# Side-chain changes in a minibinder against a Sphingomonas protein

The target was a nuclear transport factor 2 family protein from Sphingomonas.

Target sequence: MIHRPWTGWVCLIAALLPLSAASAQTIPTDEPLALVTRFETARRDFDPVMLAATLSSDFVEISPRGEVDPRDKVLGFYDPAHKSPVPRMESDEPTVRLVSDIALMTRRLSIILPGAGGKRSVRVLYVAHREKAGWKLVSAQYTPIPPEPTK

Starting binder sequence: MSWEEEAEEVVERAAKRLEKKLIEELKEVEDEKERKRNLKEGRKLIKKIKQGMKIWFMGDQFSVEELVAIVMGLVRELL

Computed backbone of the complex, before any changes:
């Protein structure tokens, strides 16, 4: 007795499903990191239009001395009429951490002293918020890193 | 004296030392035309950098001597 039961469904064709779908669902860290790059570039180049585009409306910056600078004061620092050459700077020790729609990013920023003078560094904390129009910086805070004793 | 006034005073002292140091370093340049050109360009650079010194987020961590060293490094690189 040979029967062809319910063989109407060819259930295996689903094997052609794309493999990539799962990797794209989390908030990637490269967007808030690119925001920090745009912020740092705008400051180096004294471009207040680009700088303003990186900042939330309520952005504040806290200097290494604890001065609290609101958004418009920070933009005023980078008036193109104030443009100057920028000392050689390095960035290292990056961290990024996402908490819901907030990115917490740190790094060590250093000015390179000429000759055998070494460098002077701060630890920055950047806080970014994911807005409807994209990521914006909410704050930047700088903590001095004591220089190492010279020999 | 406010923080901004202290920063301006430090920057002015640094700028005076920068000009003296530029002149001293250019004494090593034997060609008179080259020395005059470099002096003129160096003074222009020092003036531009003086305007920007107060906005470096780490500038308040430097002594006058350290600021002079940083700025002379920039002037040498840009000349």
């Amino acid at each position: 007795m040979i029967h062809r039961p319910w063989t109407g469904w060819v259930c295996l064709i689903a094997a052609l499903l794309p493999l990539s779908a799962a990797s794209a669902q989390t908030i990637p860290t490269d967007e808030p990191l690119a925001l920090v790059t745009r912020f740092e570039t705008a400051r180096r180049d004294f471009d207040p239009v680009m700088l303003a585009a990186t900042l939330s409306s309520d952005f504040v910056e806290i200097s290494p001395r604890g001065e609290v600078d609101p958004r418009d004061k920070v933009l005023g620092f980078y008036d193109p009429a104030h443009k100057s050459p920028v000392p050689r700077m390095e960035s290292d020790e990056p961290t990024v951490r996402l908490v819901s729609d907030i990115a917490l990013m740190t790094r060590r920023l250093s000015i390179i002293l000429p000759g055998a003078g070494g460098k002077r560094s701060v630890r920055v904390l950047y806080v970014a918020h994911r807005e409807k129009a994209g990521w914006k910086l909410v704050s930047a805070q700088y903590t001095p890193i004591p220089p190492e004793p010279t020999k | 004296m406010s923080w901004e006034e202290e920063a301006e005073e430090v920057v002015e002292r640094a700028a005076k030392r920068l000009e003296k140091k530029l002149i001293e370093e250019l004494k090593e340049v034997e060609d008179e035309k080259e020395r005059k050109r470099n002096l003129k360009e160096g003074r222009k650079l020092i003036k531009k950098i003086k305007q920007g010194m107060k906005i470096w987020f780490m500038g308040d961590q430097f002594s006058v001597e350290e600021l002079v060293a940083i700025v002379m490094g920039l002037v040498r690189e840009l000349l």

All structures and shifts in binding described here were computed, and none was measured.

Variant 1. K48Y and M58W put aromatic side chains on the binder's second helix. The starting design could not be placed reliably on the target, so the old residues had no assignable contacts. The pair was predicted to diminish binding. Its placement was also uncertain, leaving no structural explanation.

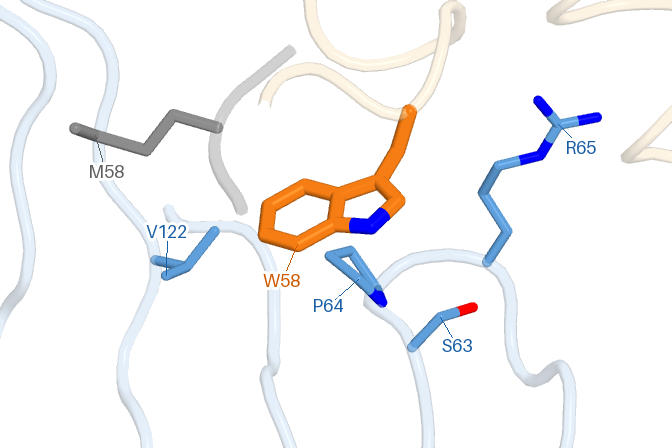
M58W near target Ser63, Pro64, Arg65 and Val122, with the old binder overlaid on the new pose (old side chain gray, new one orange, target residues blue). Dashes in these pictures mark polar contacts in a single prediction; the text follows the consensus of the predictions, so the two can differ.

Variant 2. E4I in helix 1 and A69I in helix 3 changed two other residues with no known partners. Predicted binding stayed about level with the start. No dependable arrangement emerged, and the starting design remained the parent sequence.

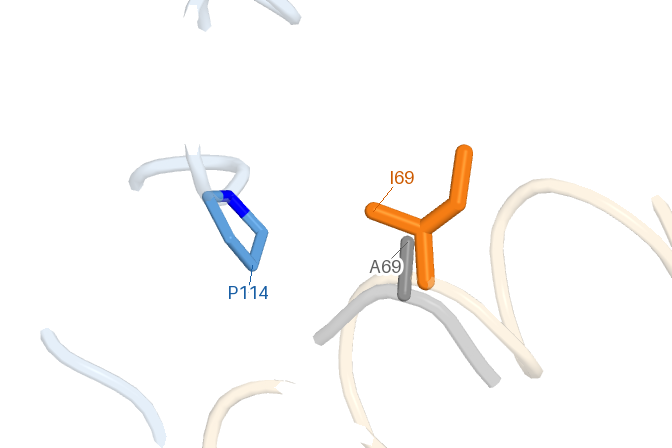
A69I beside target Pro114.

Variant 3. D60F replaced an aspartate at the end of helix 2, its contacts likewise unknown. This single change was predicted to boost binding greatly. Phe60 lay against target strand residues Leu109, Ser110, Ile111, Arg120, Ser121 and Val122, with a backbone hydrogen bond to Arg120. The ring probably anchored the binder by covering nonpolar surface where a carboxylate would be costly to bury. This variant became the parent sequence.

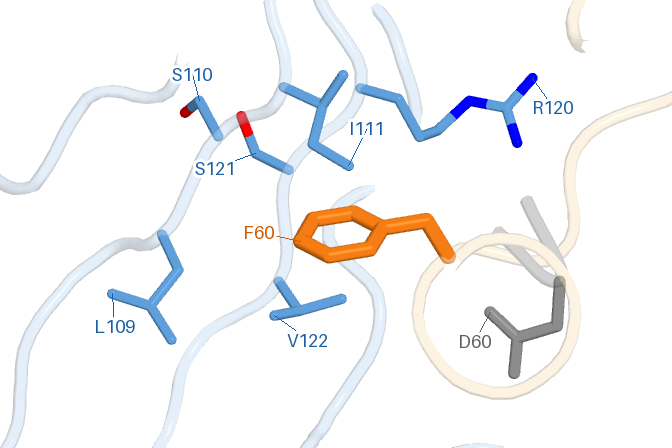
D60F among target Leu109 to Ile111 and Arg120 to Val122, with the old binder overlaid on the new pose.

Variant 4. I55F and M58V altered helix 2, where Ile55 had rested on target Phe46, Phe77 and Tyr78, and Met58 had grazed target Pro64 and Phe77. Together they were predicted to diminish binding sharply. Phe55 only brushed target Arg43, Val58 met target Arg65, and binder Gln51 lost its hydrogen bond to the backbone of target Phe77. The ring may have been too bulky for the aromatic cluster, though neither change was tested alone.

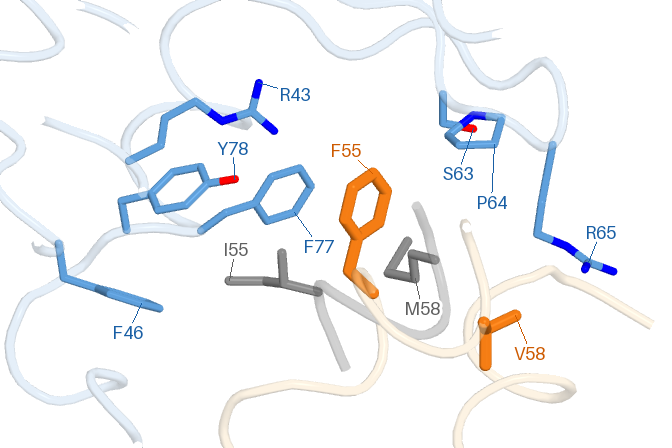
I55F and M58V with target Arg43, Phe46, Arg65, Phe77 and Tyr78.

Variant 5. G59F and F60V moved the ring one position back along helix 2. Gly59 had skimmed target Pro64 and Val122, while Phe60 had spanned the target strands around Ile111 and Arg120. The swap was predicted to diminish binding. Phe59 reached target Tyr142, but Val60 kept only target Arg120, suggesting that the new contact could not repay the lost packing.

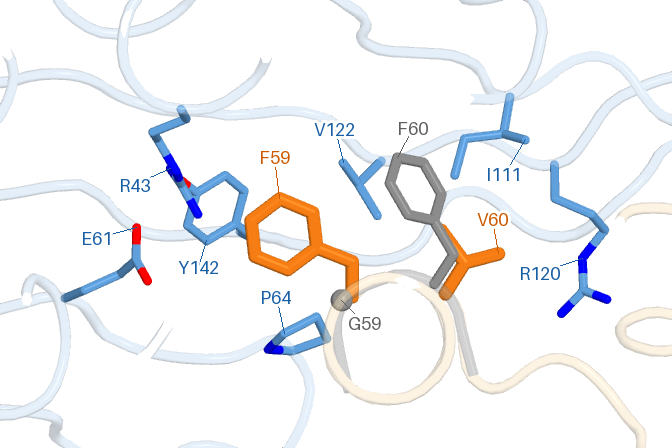
F60V and G59F with target Pro64, Ile111, Arg120, Val122 and Tyr142.

Variant 6. W56F shrank a helix 2 side chain that had leaned on target Pro87 and Ile111. It was predicted to diminish binding severely. Phe56 kept both partners and added target Val86, but the binder shifted, and its Ile49, Gln51 and Ile55 lost contacts with target Ser84, Phe77 and Tyr78, respectively. The larger indole probably held the whole helix in register.

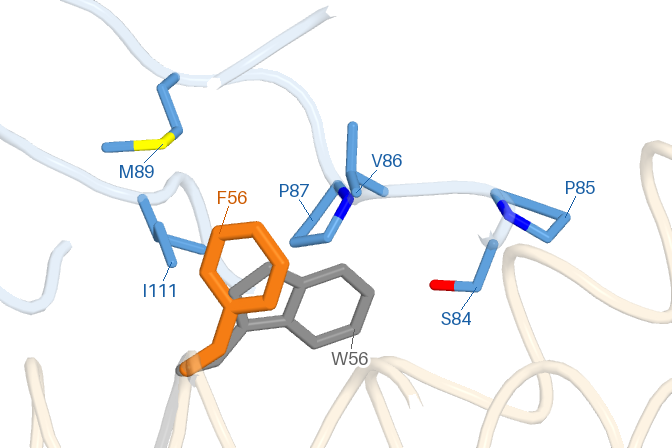
W56F beside target Val86, Pro87 and Ile111.

Variant 7. F60E placed an acid where the binder's ring had covered the target strands, and L78V shortened a helix 3 residue touching target Pro85. The combination was predicted to diminish binding greatly. The binder no longer had a trustworthy placement. This echoed the start, with its Asp60, and suggested that negative charge suits this site poorly despite target Arg120, although L78V may have contributed.

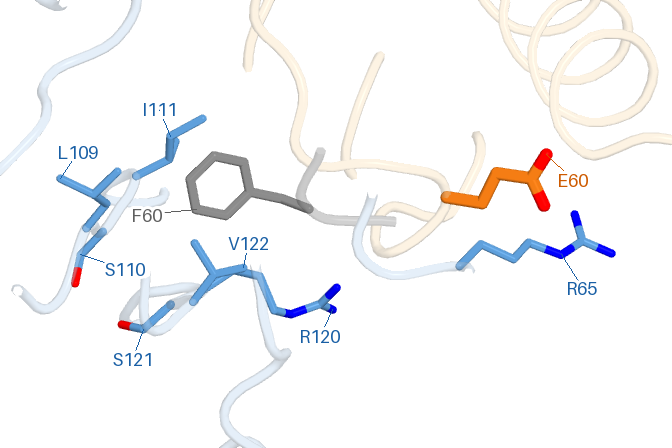
F60E near target Ile111, Arg120 and Val122, with the variant overlaid on the earlier design's pose.

Variant 8. W3Y changed a helix 1 residue lying on target Arg65 and Glu67, and I49S a helix 2 residue touching target Ser84. These changes were predicted to boost binding. Tyr3 kept the old contacts, adding target Ser63 and a backbone hydrogen bond to Glu67. Ser49 met target Pro85, and binder Lys48 and Gly52 gained backbone hydrogen bonds to target Ser84, though helix 3 lost some packing. Smaller side chains may have let the backbones settle closer, but the credit could not be divided. Both changes joined the parent sequence.

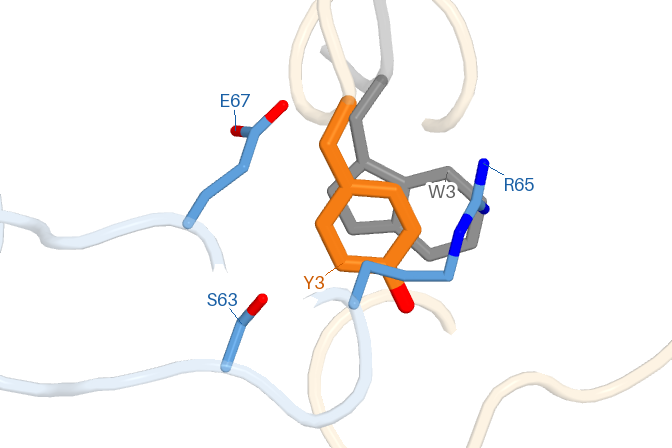
W3Y with target Ser63, Arg65 and Glu67.

Variant 9. G59I added a side chain where glycine had scarcely reached target Pro64 and Val122, while F62L altered a binder loop residue resting on target Ile111 and Arg120. A boost in binding was predicted. Ile59 met target Tyr142, and Leu62 retained both partners. Binder Phe60 gained target Met89 and binder Ile70 gained target Ile111, although backbone hydrogen bonds to target Arg120 disappeared. Broader nonpolar packing plausibly outweighed that loss, and the pair was carried into the parent sequence.

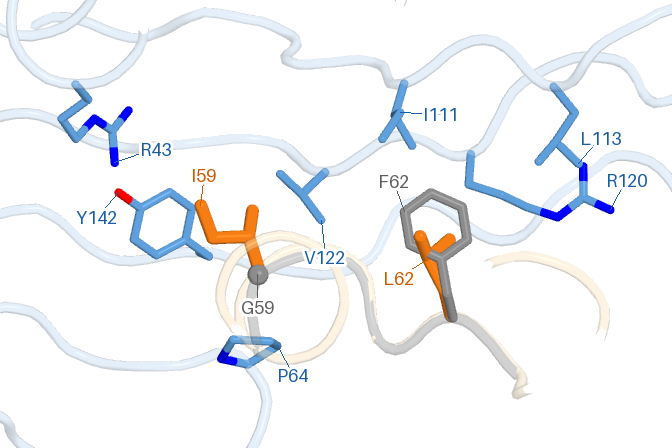
F62L and G59I with target Ile111, Arg120, Val122 and Tyr142.

Variant 10. E66Q and A69E moved a negative charge along helix 3. Glu66 had touched target Leu113 and formed a salt bridge with target Arg120, while Ala69 had sat against target Pro114. Binding was predicted to change little. Gln66 kept only Leu113 and Glu69 stayed on Pro114, hinting that the salt bridge was dispensable.

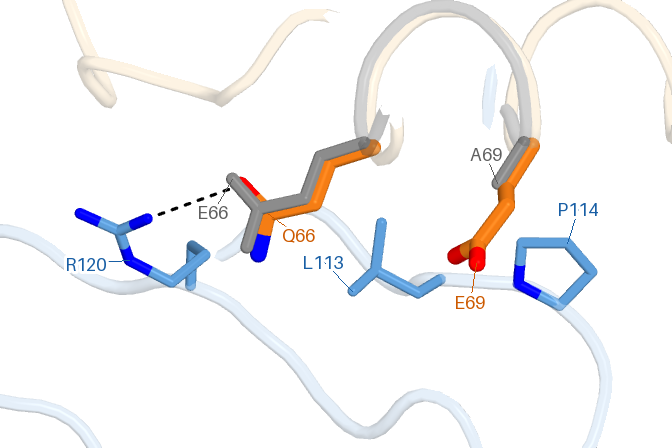
E66Q and A69E near target Leu113, Pro114 and Arg120.

Variant 11. E4H replaced a helix 1 glutamate that had paired with the charge of target Lys73 and touched target Phe77. The change was predicted to leave binding much as it was. His4 contacted both and hydrogen-bonded to target Asp69 and Lys73, while binder Lys54 and Met58 left Phe77. Gains and losses may have cancelled.

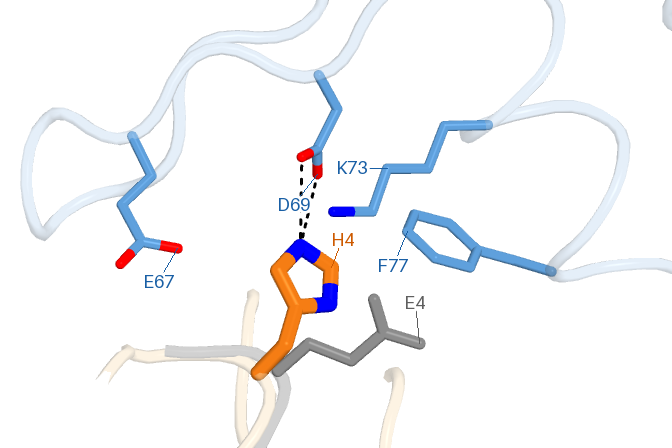
E4H with target Asp69, Lys73 and Phe77.

Variant 12. Q61D changed a loop residue lying against target Pro64 and Arg65, and L74Y a helix 3 residue on target Pro85. They were predicted to diminish binding. Asp61 formed a salt bridge with Arg65 and Tyr74 added target Pro87, but binder Leu45 lost Pro85 and binder Leu62 lost target Ile111. That nonpolar packing perhaps mattered more than the gains, which included restored backbone hydrogen bonds to target Arg120.

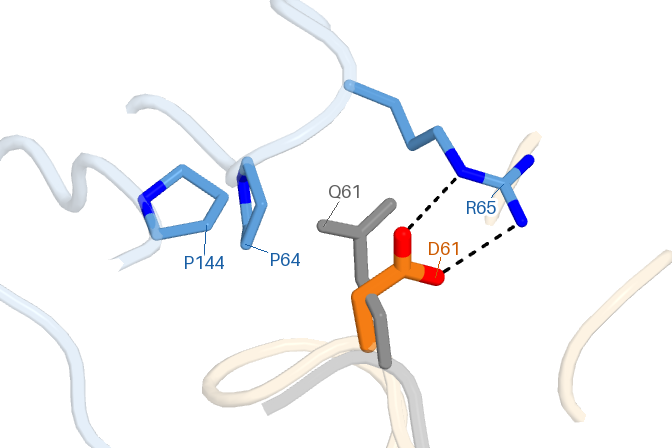
Q61D near target Pro64, Arg65 and Pro144.

Variant 13. Y3F and E4T altered neighbors in helix 1. Tyr3 had contacted target Ser63, Arg65 and Glu67, and Glu4 target Lys73 and Phe77. Predicted binding held roughly steady. Phe3 reproduced the tyrosine's contacts, so the hydroxyl seemed unnecessary, and Thr4 offered target Lys73 a hydrogen bond in place of the salt bridge.

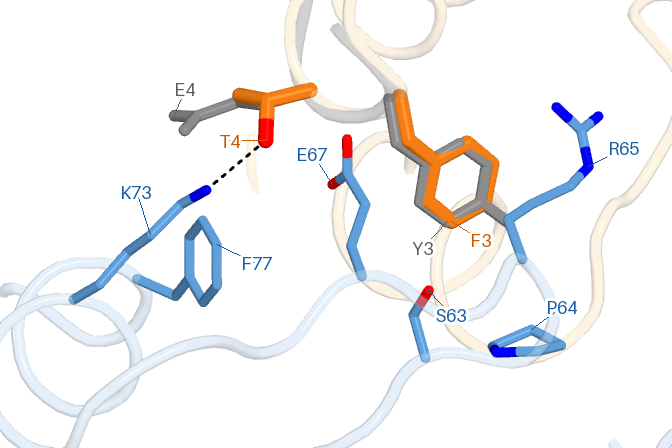
Y3F and E4T with target Ser63, Arg65, Glu67, Lys73 and Phe77.

Variant 14. Q61G removed the loop side chain touching target Pro64 and Arg65, and R76E reversed a helix 3 charge that had no lasting target partner. The prediction was for essentially unchanged binding. Neither new residue engaged the target consistently, which suggested that the contacts of binder Gln61 contributed little.

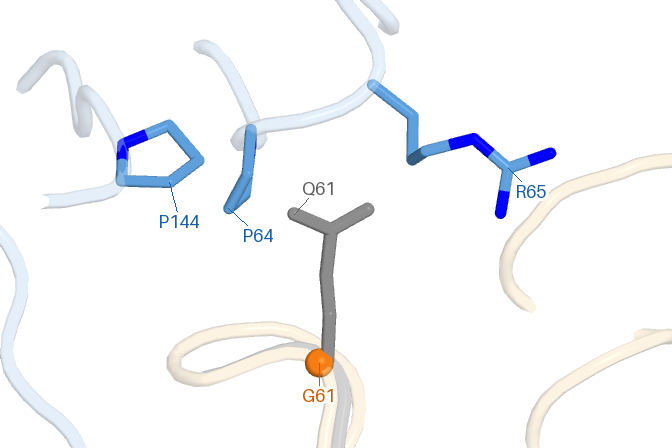
Q61G near target Pro64, Arg65 and Pro144.

Variant 15. F60V trimmed the binder residue covering target Met89 and the strands around Ile111 and Arg120, while A69L enlarged the one on target Pro114. This variant was predicted to diminish binding. Leu69 stayed on Pro114, but Val60 reached only target Ile111, Arg120 and Val122, and binder Gln61 and Leu62 also lost contacts. As in variant 5, the missing ring was the likeliest cause, though F60V was never isolated.

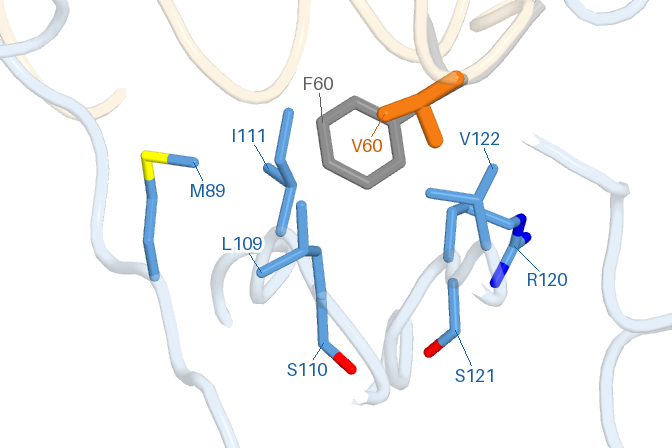
F60V among target Met89, Leu109 to Ile111 and Arg120 to Val122.

Variant 16. E66Q, now alone, neutralized the helix 3 glutamate that had contacted target Leu113 and Arg120. It was predicted neither to boost nor to diminish binding appreciably. Gln66 stayed on Leu113 and hydrogen-bonded to Arg120, apparently an adequate substitute for the salt bridge.

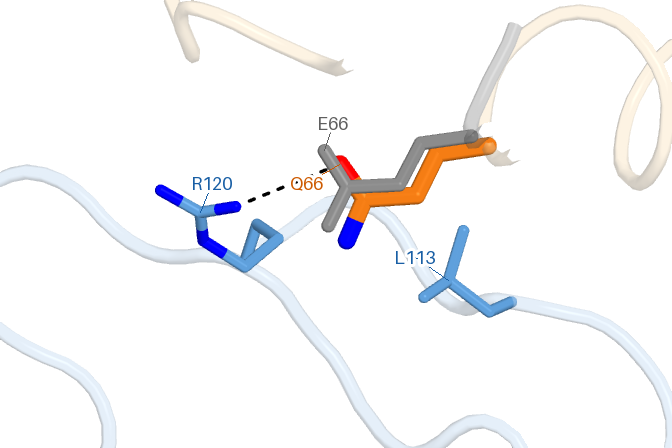
E66Q beside target Leu113 and Arg120.

Variant 17. L62R put a positive charge in the binder loop where leucine had touched target Ile111 and Arg120, and L74M changed a helix 3 contact with target Pro85. Binding was predicted to diminish. Arg62 lost Ile111 and sat close to the like charge of Arg120, against which binder Phe60 and Glu66 no longer packed. Met74 added target Pro87. Repulsion was a plausible cause, but position 74 had also changed in variant 12 and could have shared the blame.

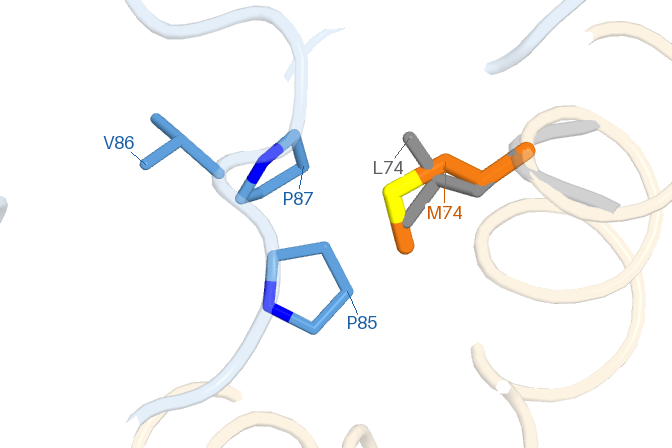
L74M with target Pro85, Val86 and Pro87.

Variant 18. E66D shortened the binder acid that had touched target Leu113 and paired with target Arg120. No real difference in binding was predicted. Asp66 kept the Leu113 contact and the salt bridge, so side-chain length appeared to matter as little here as charge had.

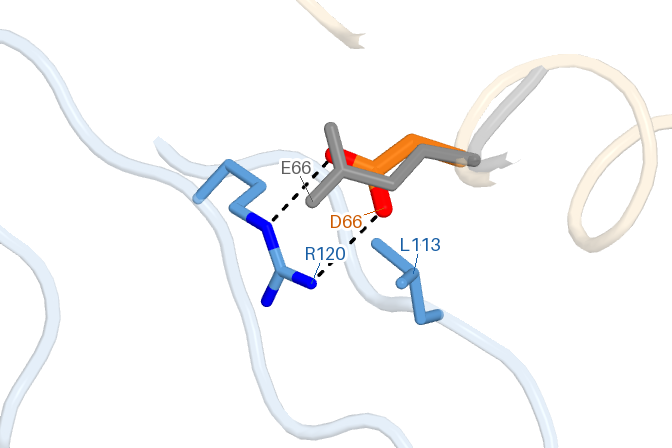
E66D beside target Leu113 and Arg120.

Variant 19. L45F introduced a ring in helix 2 where leucine had rested on target Pro85. Predicted binding was about the same as for the parent sequence. Phe45 kept that contact, while binder Leu74 moved from target Pro85 to Pro87. The extra bulk seemed merely to rearrange the packing.

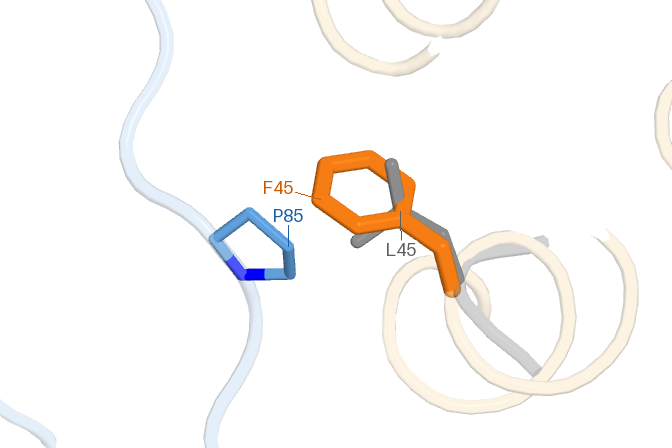
L45F against target Pro85.

The best design overall was variant 9, which carried W3Y, I49S, G59I, D60F and F62L. Together these were predicted to boost binding greatly over the start, and the modelled interface was well defined.

Final binder sequence: MSYEEEAEEVVERAAKRLEKKLIEELKEVEDEKERKRNLKEGRKLIKKSKQGMKIWFMIFQLSVEELVAIVMGLVRELL

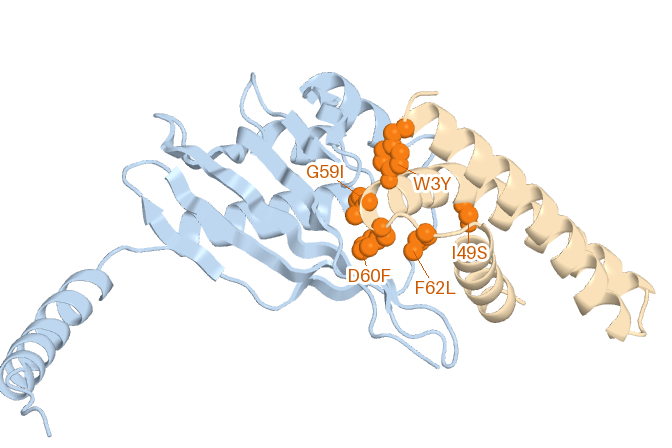
The whole final complex, with the target pale blue, the binder pale orange and side chains that differ from the start as orange spheres.

The predictions favored a largely nonpolar interface carried by the binder's second helix. The clearest preferences, each shown by a single change, were phenylalanine at position 60, spread over the target strands around Ile111 and Val122, and tryptophan at 56, against target Pro87 and Ile111. Paired changes gave less direct support for isoleucine at 55 among target Phe46, Phe77 and Tyr78, for isoleucine at 59 together with leucine at 62, and for a single aromatic ring at 3 together with a small serine at 49.

Other binder positions were more forgiving. Positions 4 and 66 accepted several polar side chains, with or without a salt bridge, and 45 accepted leucine or phenylalanine. The predictions disfavored a smaller ring at 56 and designs with an acid or valine at 60. They also disfavored combinations that put a bulky ring at 55, placed a positive charge at 62 beside target Arg120, or gained polar contacts at the expense of existing nonpolar packing.